Side-chain replacements in a minibinder designed against a DUF2795 domain-containing protein

The target was a DUF2795 domain-containing protein from Haloferax larsenii.

Target sequence: MKDAIKLSHLRAALQDISYPVERREAASAFDGVTVLMADGDADLGGLIRDCVTDEFADPMDLYYELHNAMPITALGEPGQSDGDA

Starting binder sequence: SRERQRKRIAFLRRAYDDLLKQRDEVENSGGRERYLRRIKYETQREAVKHLKARVKPDEDSAELLRLVNIALQ

The two are predicted to dock like this:
């Protein structure tokens, strides 16, 4: 079953599993969960799989690494436009 | 253990390097772009604080912890 979450709700969603957790276990748990960002969508399982950290001690570790990896165009509310000419 | 400490030091160093880059990006931007870059930078400051708290002060971490403390001032 597909799930979609807003980026602003990412922190809460990451608490739905038990910690500490290995990176690949966390990635599998969130496969098929779509993160809705200001500039597009991404698979949460895939984002976690691409992290450098092998194990996350708490949900904030995972949240911070994911947030740091995101471009600024993903931040903010979904539907935010860049503004063009 | 020593292996855990080494991993923690490496993660803090990477987060610190990213923080400095993001600080520079805020300083070199304006308008709406600056607002978004500041959000990313402020979140990275919290990440560095979080990771710093786990690193034991020892001879391997001392230089990094000093640099981190300066950057967080």
């Amino acid at each position: 079953m597909k799930d979609a979450i807003k980026l602003s709700h990412l922190r809460a969603a990451l608490q739905d599993i038990s910690y500490p957790v290995e990176r690949r276990e966390a990635a599998s748990a969130f496969d098929g969960v779509t993160v809705l960002m200001a500039d597009g969508d991404a698979d949460l399982g895939g984002l976690i799989r691409d992290c450098v950290t092998d194990e996350f001690a708490d949900p904030m570790d995972l949240y911070y690494e994911l947030h740091n990896a995101m471009p600024i165009t993903a931040l903010g509310e979904p539907g935010q436009s860049d503004g063009d000419a | 253990s020593r292996e855990r400490q080494r991993k923690r030091i490496a993660f803090l160093r990477r987060a610190y390097d990213d923080l400095l880059k993001q600080r520079d990006e805020v300083e070199n931007s304006g308008g709406r772009e600056r607002y978004l870059r500041r959000i990313k930078y402020e979140t990275q400051r919290e990440a560095v604080k979080h990771l710093k708290a786990r690193v034991k002060p020892d001879e391997d971490s001392a230089e990094l912890l000093r640099l981190v403390n300066i950057a967080l001032q």

All structures and changes in binding described here were predicted by computation, and none was observed experimentally.

The first mutant of the binder combined Phe11Tyr, Lys40His and Ala47Trp. In its parent, the starting design, Phe11 rested on target Thr53 and Ala47 on target Tyr64, while Lys40 hydrogen-bonded to the backbone of target Asn68 and Met70 and lay against Asn68 and Leu75. Predicted affinity worsened sharply. No reliable complex emerged, and the loss could not be assigned to any one replacement.

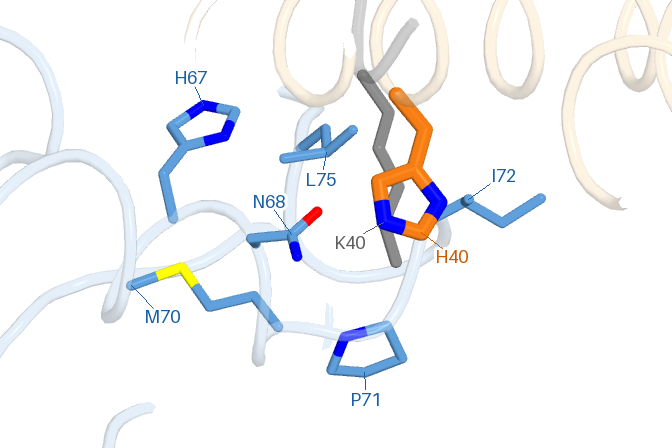
Lys40His near target His67, Asn68, Met70 and Leu75, with the old side chain in gray, the new one in orange and target residues in blue. Each close-up shows one of several predicted models, with close polar atoms joined by dashes; the discussion ignores those that don't recur across predictions.

Ile39Asn, Glu46Val and Ala47Asp were made together in the binder's second helix. Ile39 had grazed target His67 and Leu75, and the other two had lain against target Tyr64. With these replacements, the target was expected to be held much more weakly. The binding mode became uncertain. A carboxylate at position 47, against an aromatic ring, may have been costly, but it was not tested alone.

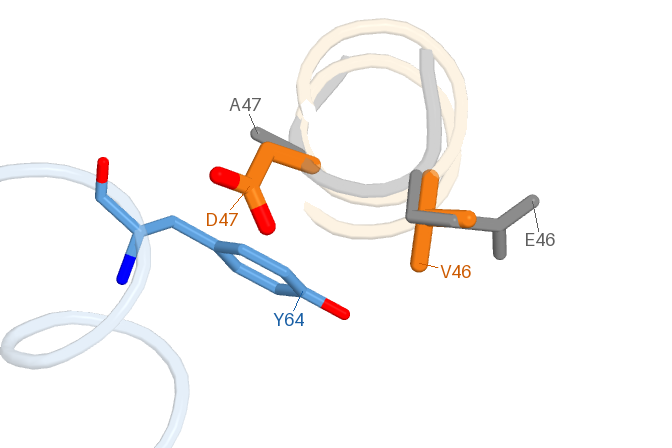
Ala47Asp and Glu46Val beside target Tyr64, with the mutant superimposed on the parent's pose.

Lys40Tyr, His50Gln and Arg54Trp altered the backbone-binding lysine and two residues farther along the same helix. His50 had hydrogen-bonded to target Asp58 and Asp61 and touched Met60 and Tyr64, and Arg54 had formed salt bridges with the same aspartates. The modelled interface became far weaker. It had no dependable geometry, possibly because polar contacts were disturbed at both sites at once.

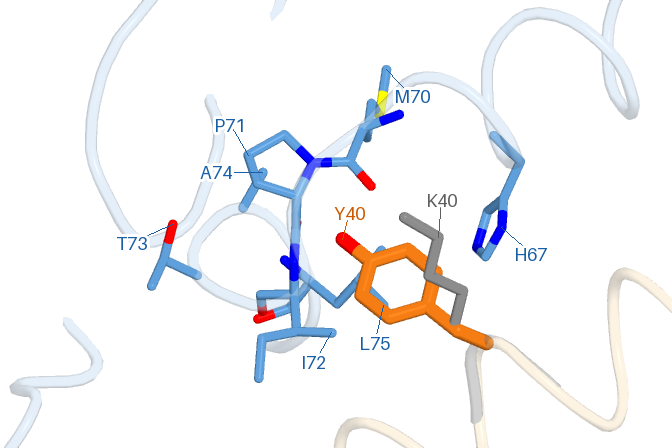
Lys40Tyr near target His67, Met70, Ile72 and Leu75, superimposed on the parent's pose.

Arg37Trp replaced a second-helix arginine that leaned on target Ile72. Benchmarked against the parent, this mutant ranked higher for predicted binding. Trp37 kept the Ile72 contact, and its broad indole ring probably covered that hydrophobic side chain better. Nearby, binder Leu36 reached target Leu75, and Lys40 gained a hydrogen bond to the backbone of target His67 while ceasing to pack against Asn68. This mutant became the parent.

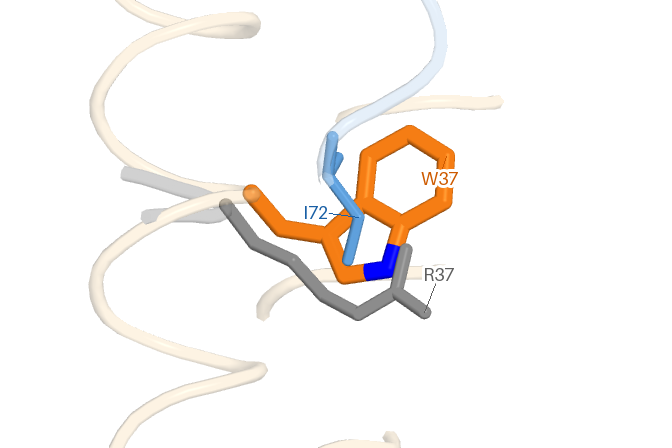
Arg37Trp beside target Ile72.

Arg14Met, Glu33Pro and Thr43His came next. In the new parent, Arg14 touched target Val52, Glu33 brushed target Ile72, and Thr43 sat against target Tyr64 and His67. Computed affinity fell steeply. The binder could not be placed reliably. Proline may have disturbed the second helix, or histidine may have crowded the target's rings.

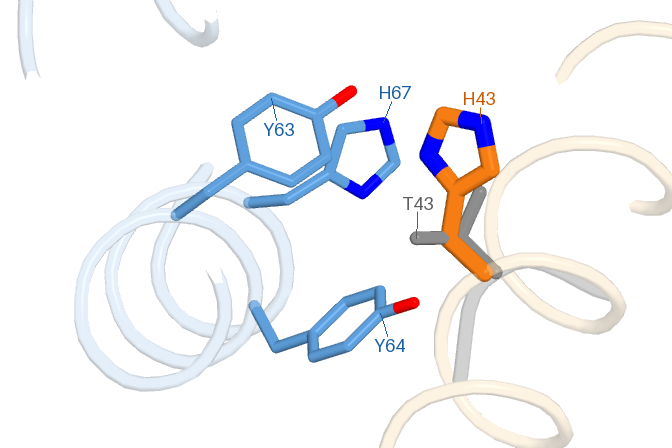
Thr43His near target Tyr63, Tyr64 and His67, superimposed on the parent's pose.

Another mutant carried Arg14Phe, Lys40Glu and Leu51Val. Arg14 had contacted target Val52, and Leu51 had only skimmed target Asp61. Lys40 had bonded to the backbone of target His67, Asn68 and Met70 while lying along Ile72 and Leu75. A much looser hold on the target was predicted. No convincing complex formed. Backbone carbonyls need a hydrogen-bond donor, so glutamate at position 40 was a plausible contributor.

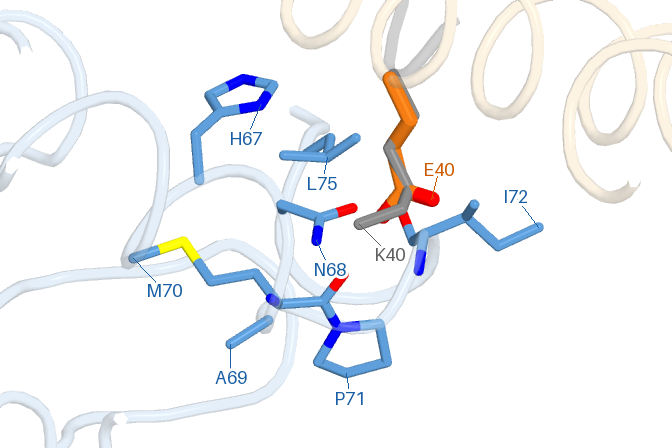
Lys40Glu near target His67, Asn68 and Met70, superimposed on the parent's pose.

Leu36Arg, Lys40Met and Glu46Trp changed the leucine resting on target Ile72 and Leu75, the backbone-binding lysine, and the glutamate against target Tyr64. Under these replacements, the predicted interface weakened greatly. Its arrangement was unresolved. Methionine resembles the lysine stem but lacks the amino group, and arginine brought charge to a hydrophobic patch, so either might have contributed.

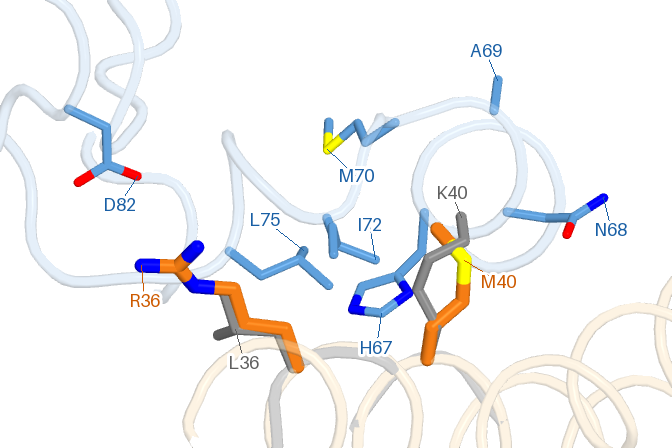
Lys40Met and Leu36Arg near target Asn68, Met70, Ile72 and Leu75, superimposed on the parent's pose.

Phe11Leu, Lys40Gln and Ala47Tyr revisited the binder residues that met target Thr53, the backbone around Asn68, and Tyr64, respectively. The mutant ranked below the parent for modelled binding. Leu11 made no lasting contact, Tyr47 lay against target Asp61 and Tyr64, and Gln40 hydrogen-bonded to target His67 and Asn68 without the lysine's other contacts. Binder Gln44 switched from packing on target Asn68 to hydrogen-bonding with it, while binder Asp18 and His50 lost their bonds to Asn68 and Asp61. The new contacts apparently did not repay the losses.

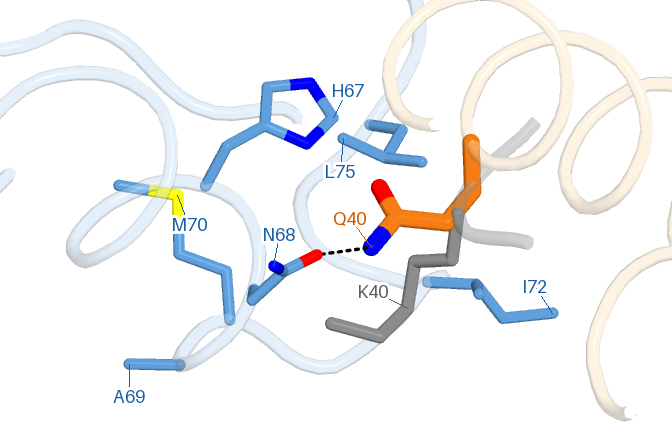
Lys40Gln near target His67, Asn68 and Met70.

Gln22Leu, Lys40Val and Arg54Lys were then combined. Gln22, in the first helix, had hydrogen-bonded to target Asn68, Lys40 to the adjoining backbone, and Arg54 had paired with target Asp58 and Asp61. Predicted affinity dropped markedly. No trustworthy pose remained, perhaps because neither leucine nor valine could supply the side-chain hydrogen bonds around Asn68.

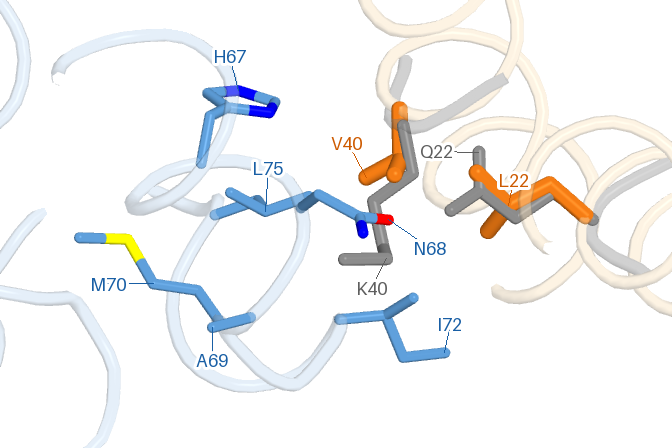
Lys40Val and Gln22Leu near target His67, Asn68 and Met70, superimposed on the parent's pose.

Lys40Gly, made alone, removed the side chain that bound the backbone of target His67, Asn68 and Met70 and touched Ile72 and Leu75. The target was expected to be held far less tightly. This replacement sufficed to leave the complex undefined. The lysine probably served as an anchor, its amino group meeting carbonyls at the end of a target helix, although glycine may also have destabilized the binder's own helix.

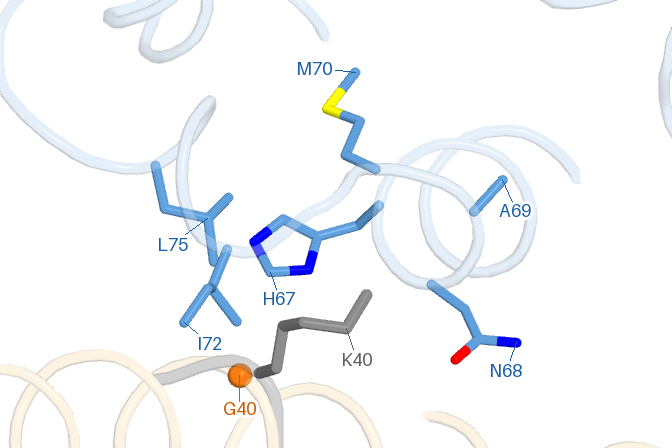
Lys40Gly near target His67, Asn68, Met70, Ile72 and Leu75, superimposed on the parent's pose.

Leu20Ile changed a first-helix residue with no persistent target contact. The computed interface became neither appreciably stronger nor weaker. Ile20 likewise stayed clear of the target, as suited a conservative exchange away from the interface. The parent was retained.

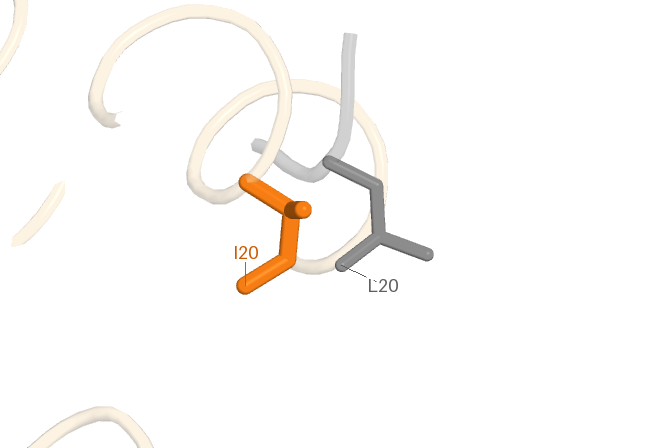
Leu20Ile, with no target residue close enough to be drawn.

Lys40Arg, Leu51Gln and Arg54Glu altered the lysine at the target backbone, the leucine skimming target Asp61, and the arginine paired with target Asp58 and Asp61. Against the parent, the mutant ranked lower for predicted binding. Arg40 bonded to the backbone of target His67 and Met70 but only packed against Asn68, and binder Gln44 lost its Asn68 contact. Gln51 remained marginal. Glu54 placed a negative charge near target Asp58, which may have added repulsion.

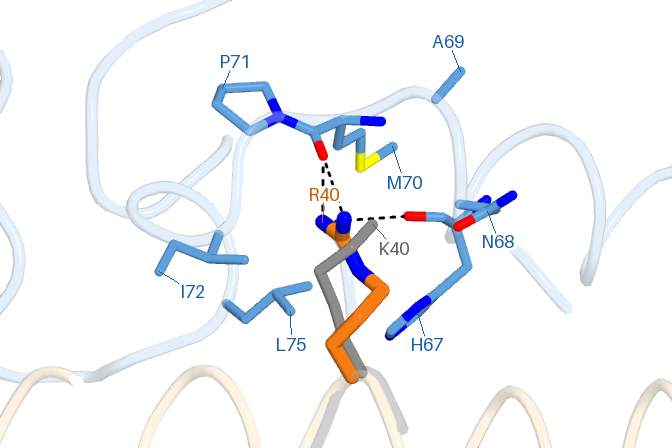
Lys40Arg near target His67, Asn68, Met70, Ile72 and Leu75.

Arg14Met, Lys40Met and Glu46Ile put hydrophobic side chains where charged ones had met target Val52, the backbone around Asn68, and Tyr64. Modelled affinity worsened severely. No credible pose was found. Loss of the hydrogen-bond donor at position 40 could again account for this, though the other replacements were not separated from it.

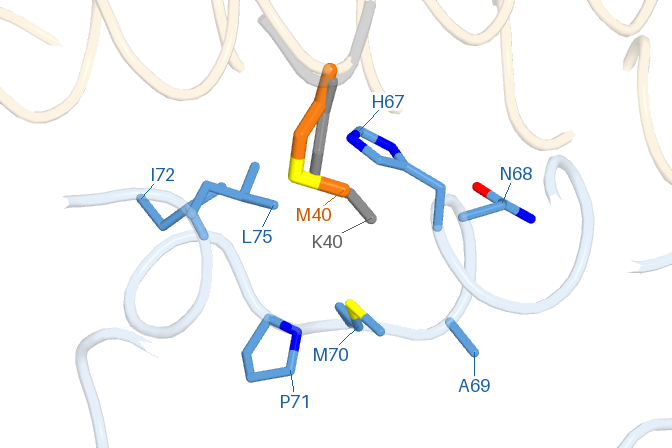
Lys40Met near target His67, Asn68 and Met70, superimposed on the parent's pose.

Leu36Tyr enlarged a residue resting on target Ile72 and Leu75. The target was predicted to be held about as tightly as before. Tyr36 kept those contacts and reached target Gly76, and binder Glu33 settled against Ile72. This position seemed to have room for a ring without profiting from it, and Leu36 was kept.

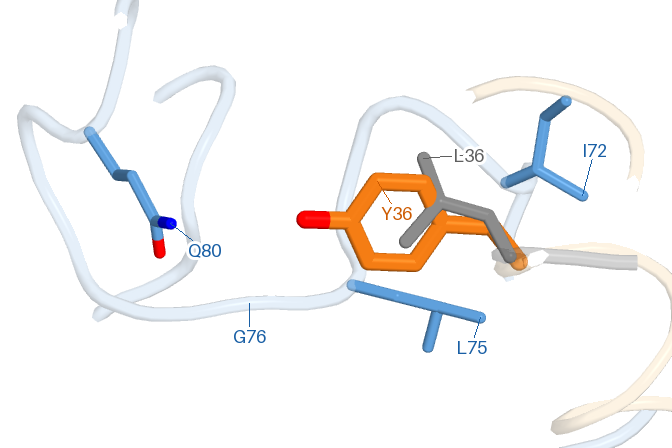
Leu36Tyr near target Ile72, Leu75 and Gly76.

Glu33Ile, His50Phe and Arg54Glu formed the next mutant. Glu33 had lightly touched target Ile72, while His50 and Arg54 had both engaged target Asp58 and Asp61, with His50 also against Met60 and Tyr64. The predicted interface became much weaker. The binder had no well-defined placement. Phenylalanine could not make the histidine's hydrogen bonds and glutamate reversed the arginine's charge, which together probably suited the acidic patch poorly.

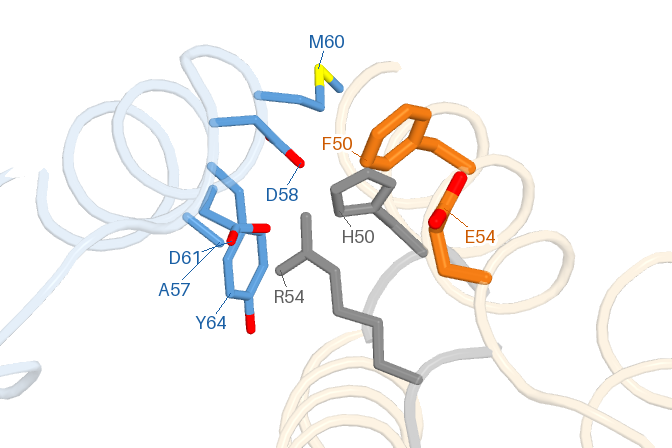
His50Phe and Arg54Glu near target Asp58, Met60, Asp61 and Tyr64.

Lys40Arg was next made alone, at the residue bonded to the backbone of target His67, Asn68 and Met70. It ranked beneath the parent for computed binding. Arg40 again lacked the bond to Asn68. Binder Phe11 and Ala15 gained contacts with target Asp61 and Tyr64, respectively, but binder Leu36, Thr43 and Gln44 parted from target Leu75, Tyr64 and Asn68. Positive charge was apparently not enough, and the broader guanidinium group may have shifted the binder.

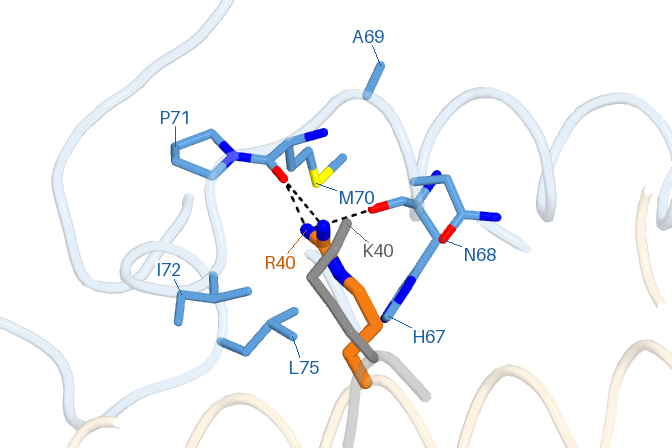
Lys40Arg near target His67, Asn68, Met70, Ile72 and Leu75.

Arg54Val replaced the arginine salt-bridged to target Asp58 and Asp61. Predicted affinity declined sharply. The complex could no longer be modelled with confidence. The lost salt bridges and valine's low helix propensity may both have mattered, but contacts did not fully explain the severity, since one Arg54Glu mutant had kept a defined pose.

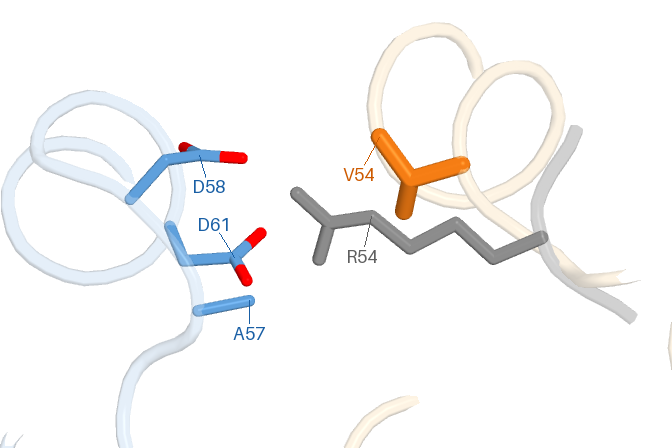
Arg54Val near target Ala57, Asp58 and Asp61, superimposed on the parent's pose.

Arg8Ala, Ala10Pro and Phe11Arg were grouped in the first helix, where only Phe11 of the three had steadily touched the target, at Thr53. With them, the target was expected to be held much more tightly. Arg11 kept that contact and formed salt bridges with target Asp61 and Glu65, while Ala8 and Pro10 stayed off the interface. Binder His50 lost its contact with target Met60 and its hydrogen bond to Asp61, and Arg54 lost its bridge to target Asp58. Arg11's charge pairing was the likeliest source of the gain, although it was not isolated. All three replacements passed into the new parent.

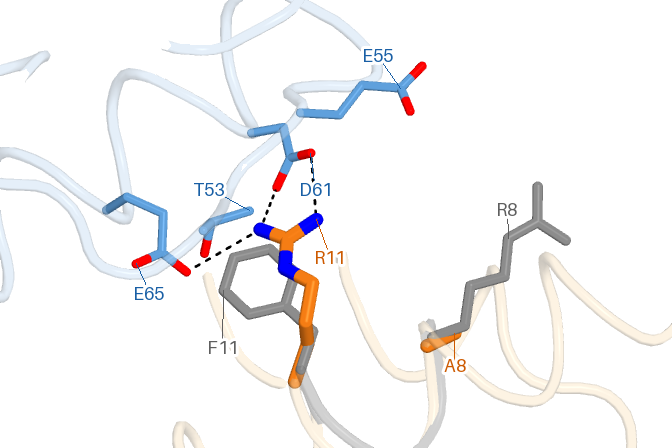
Phe11Arg and Arg8Ala near target Thr53, Glu55, Asp61 and Glu65.

Asp17Glu, Gln22Tyr and Arg54Thr were introduced into that parent. Asp17 had no stable target contact, Gln22 hydrogen-bonded to target Asn68, and Arg54 paired with target Asp61. The modelled interface remained about equally strong. Tyr22 lay against Asn68 and bonded to its side chain and backbone, while binder Gln44 lost touch with it. Neither Glu17 nor Thr54 engaged the target. Tyr22 may have offset the lost salt bridge, or Arg54 may have mattered less once Arg11 also paired with Asp61. The parent was retained.

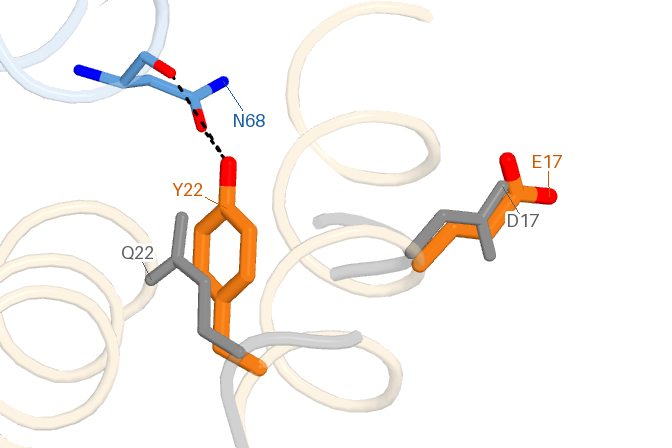
Gln22Tyr and Asp17Glu, shown with target Asn68.

The best design carried Arg8Ala, Ala10Pro, Phe11Arg and Arg37Trp. It ranked far above the starting design for predicted binding, with a confidently modelled interface.

Final binder sequence: SRERQRKAIPRLRRAYDDLLKQRDEVENSGGRERYLWRIKYETQREAVKHLKARVKPDEDSAELLRLVNIALQ

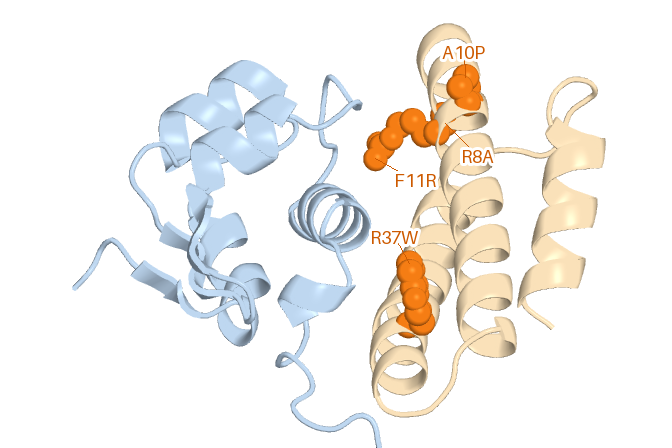
The final complex, with the target in pale blue, the binder in pale orange and side chains that differ from the start as orange spheres.

The predictions favored lysine at binder position 40, bonded to the backbone of target His67, Asn68 and Met70, and every mutant lacking it fared worse. They favored hydrophobic cover for target Ile72 and Leu75, with tryptophan at binder position 37 and leucine or tyrosine at 36. Target Asp58, Asp61 and Glu65 were best met by cations and hydrogen-bond donors, supplied by binder Arg11, Arg14, His50 and Arg54, although Arg54 could be exchanged in the company of Arg11 and Tyr22. Binder Asp18 and Gln22 provided hydrogen bonds to target Asn68, and Thr43, Glu46 and Ala47 packed around target Tyr64, though none of these was tested singly. The predictions argued against replacing Lys40, even with arginine, and against valine at position 54. More tentatively, they disfavored negative charge facing the target's aspartates and the exchange of hydrogen-bonding side chains for purely hydrophobic ones.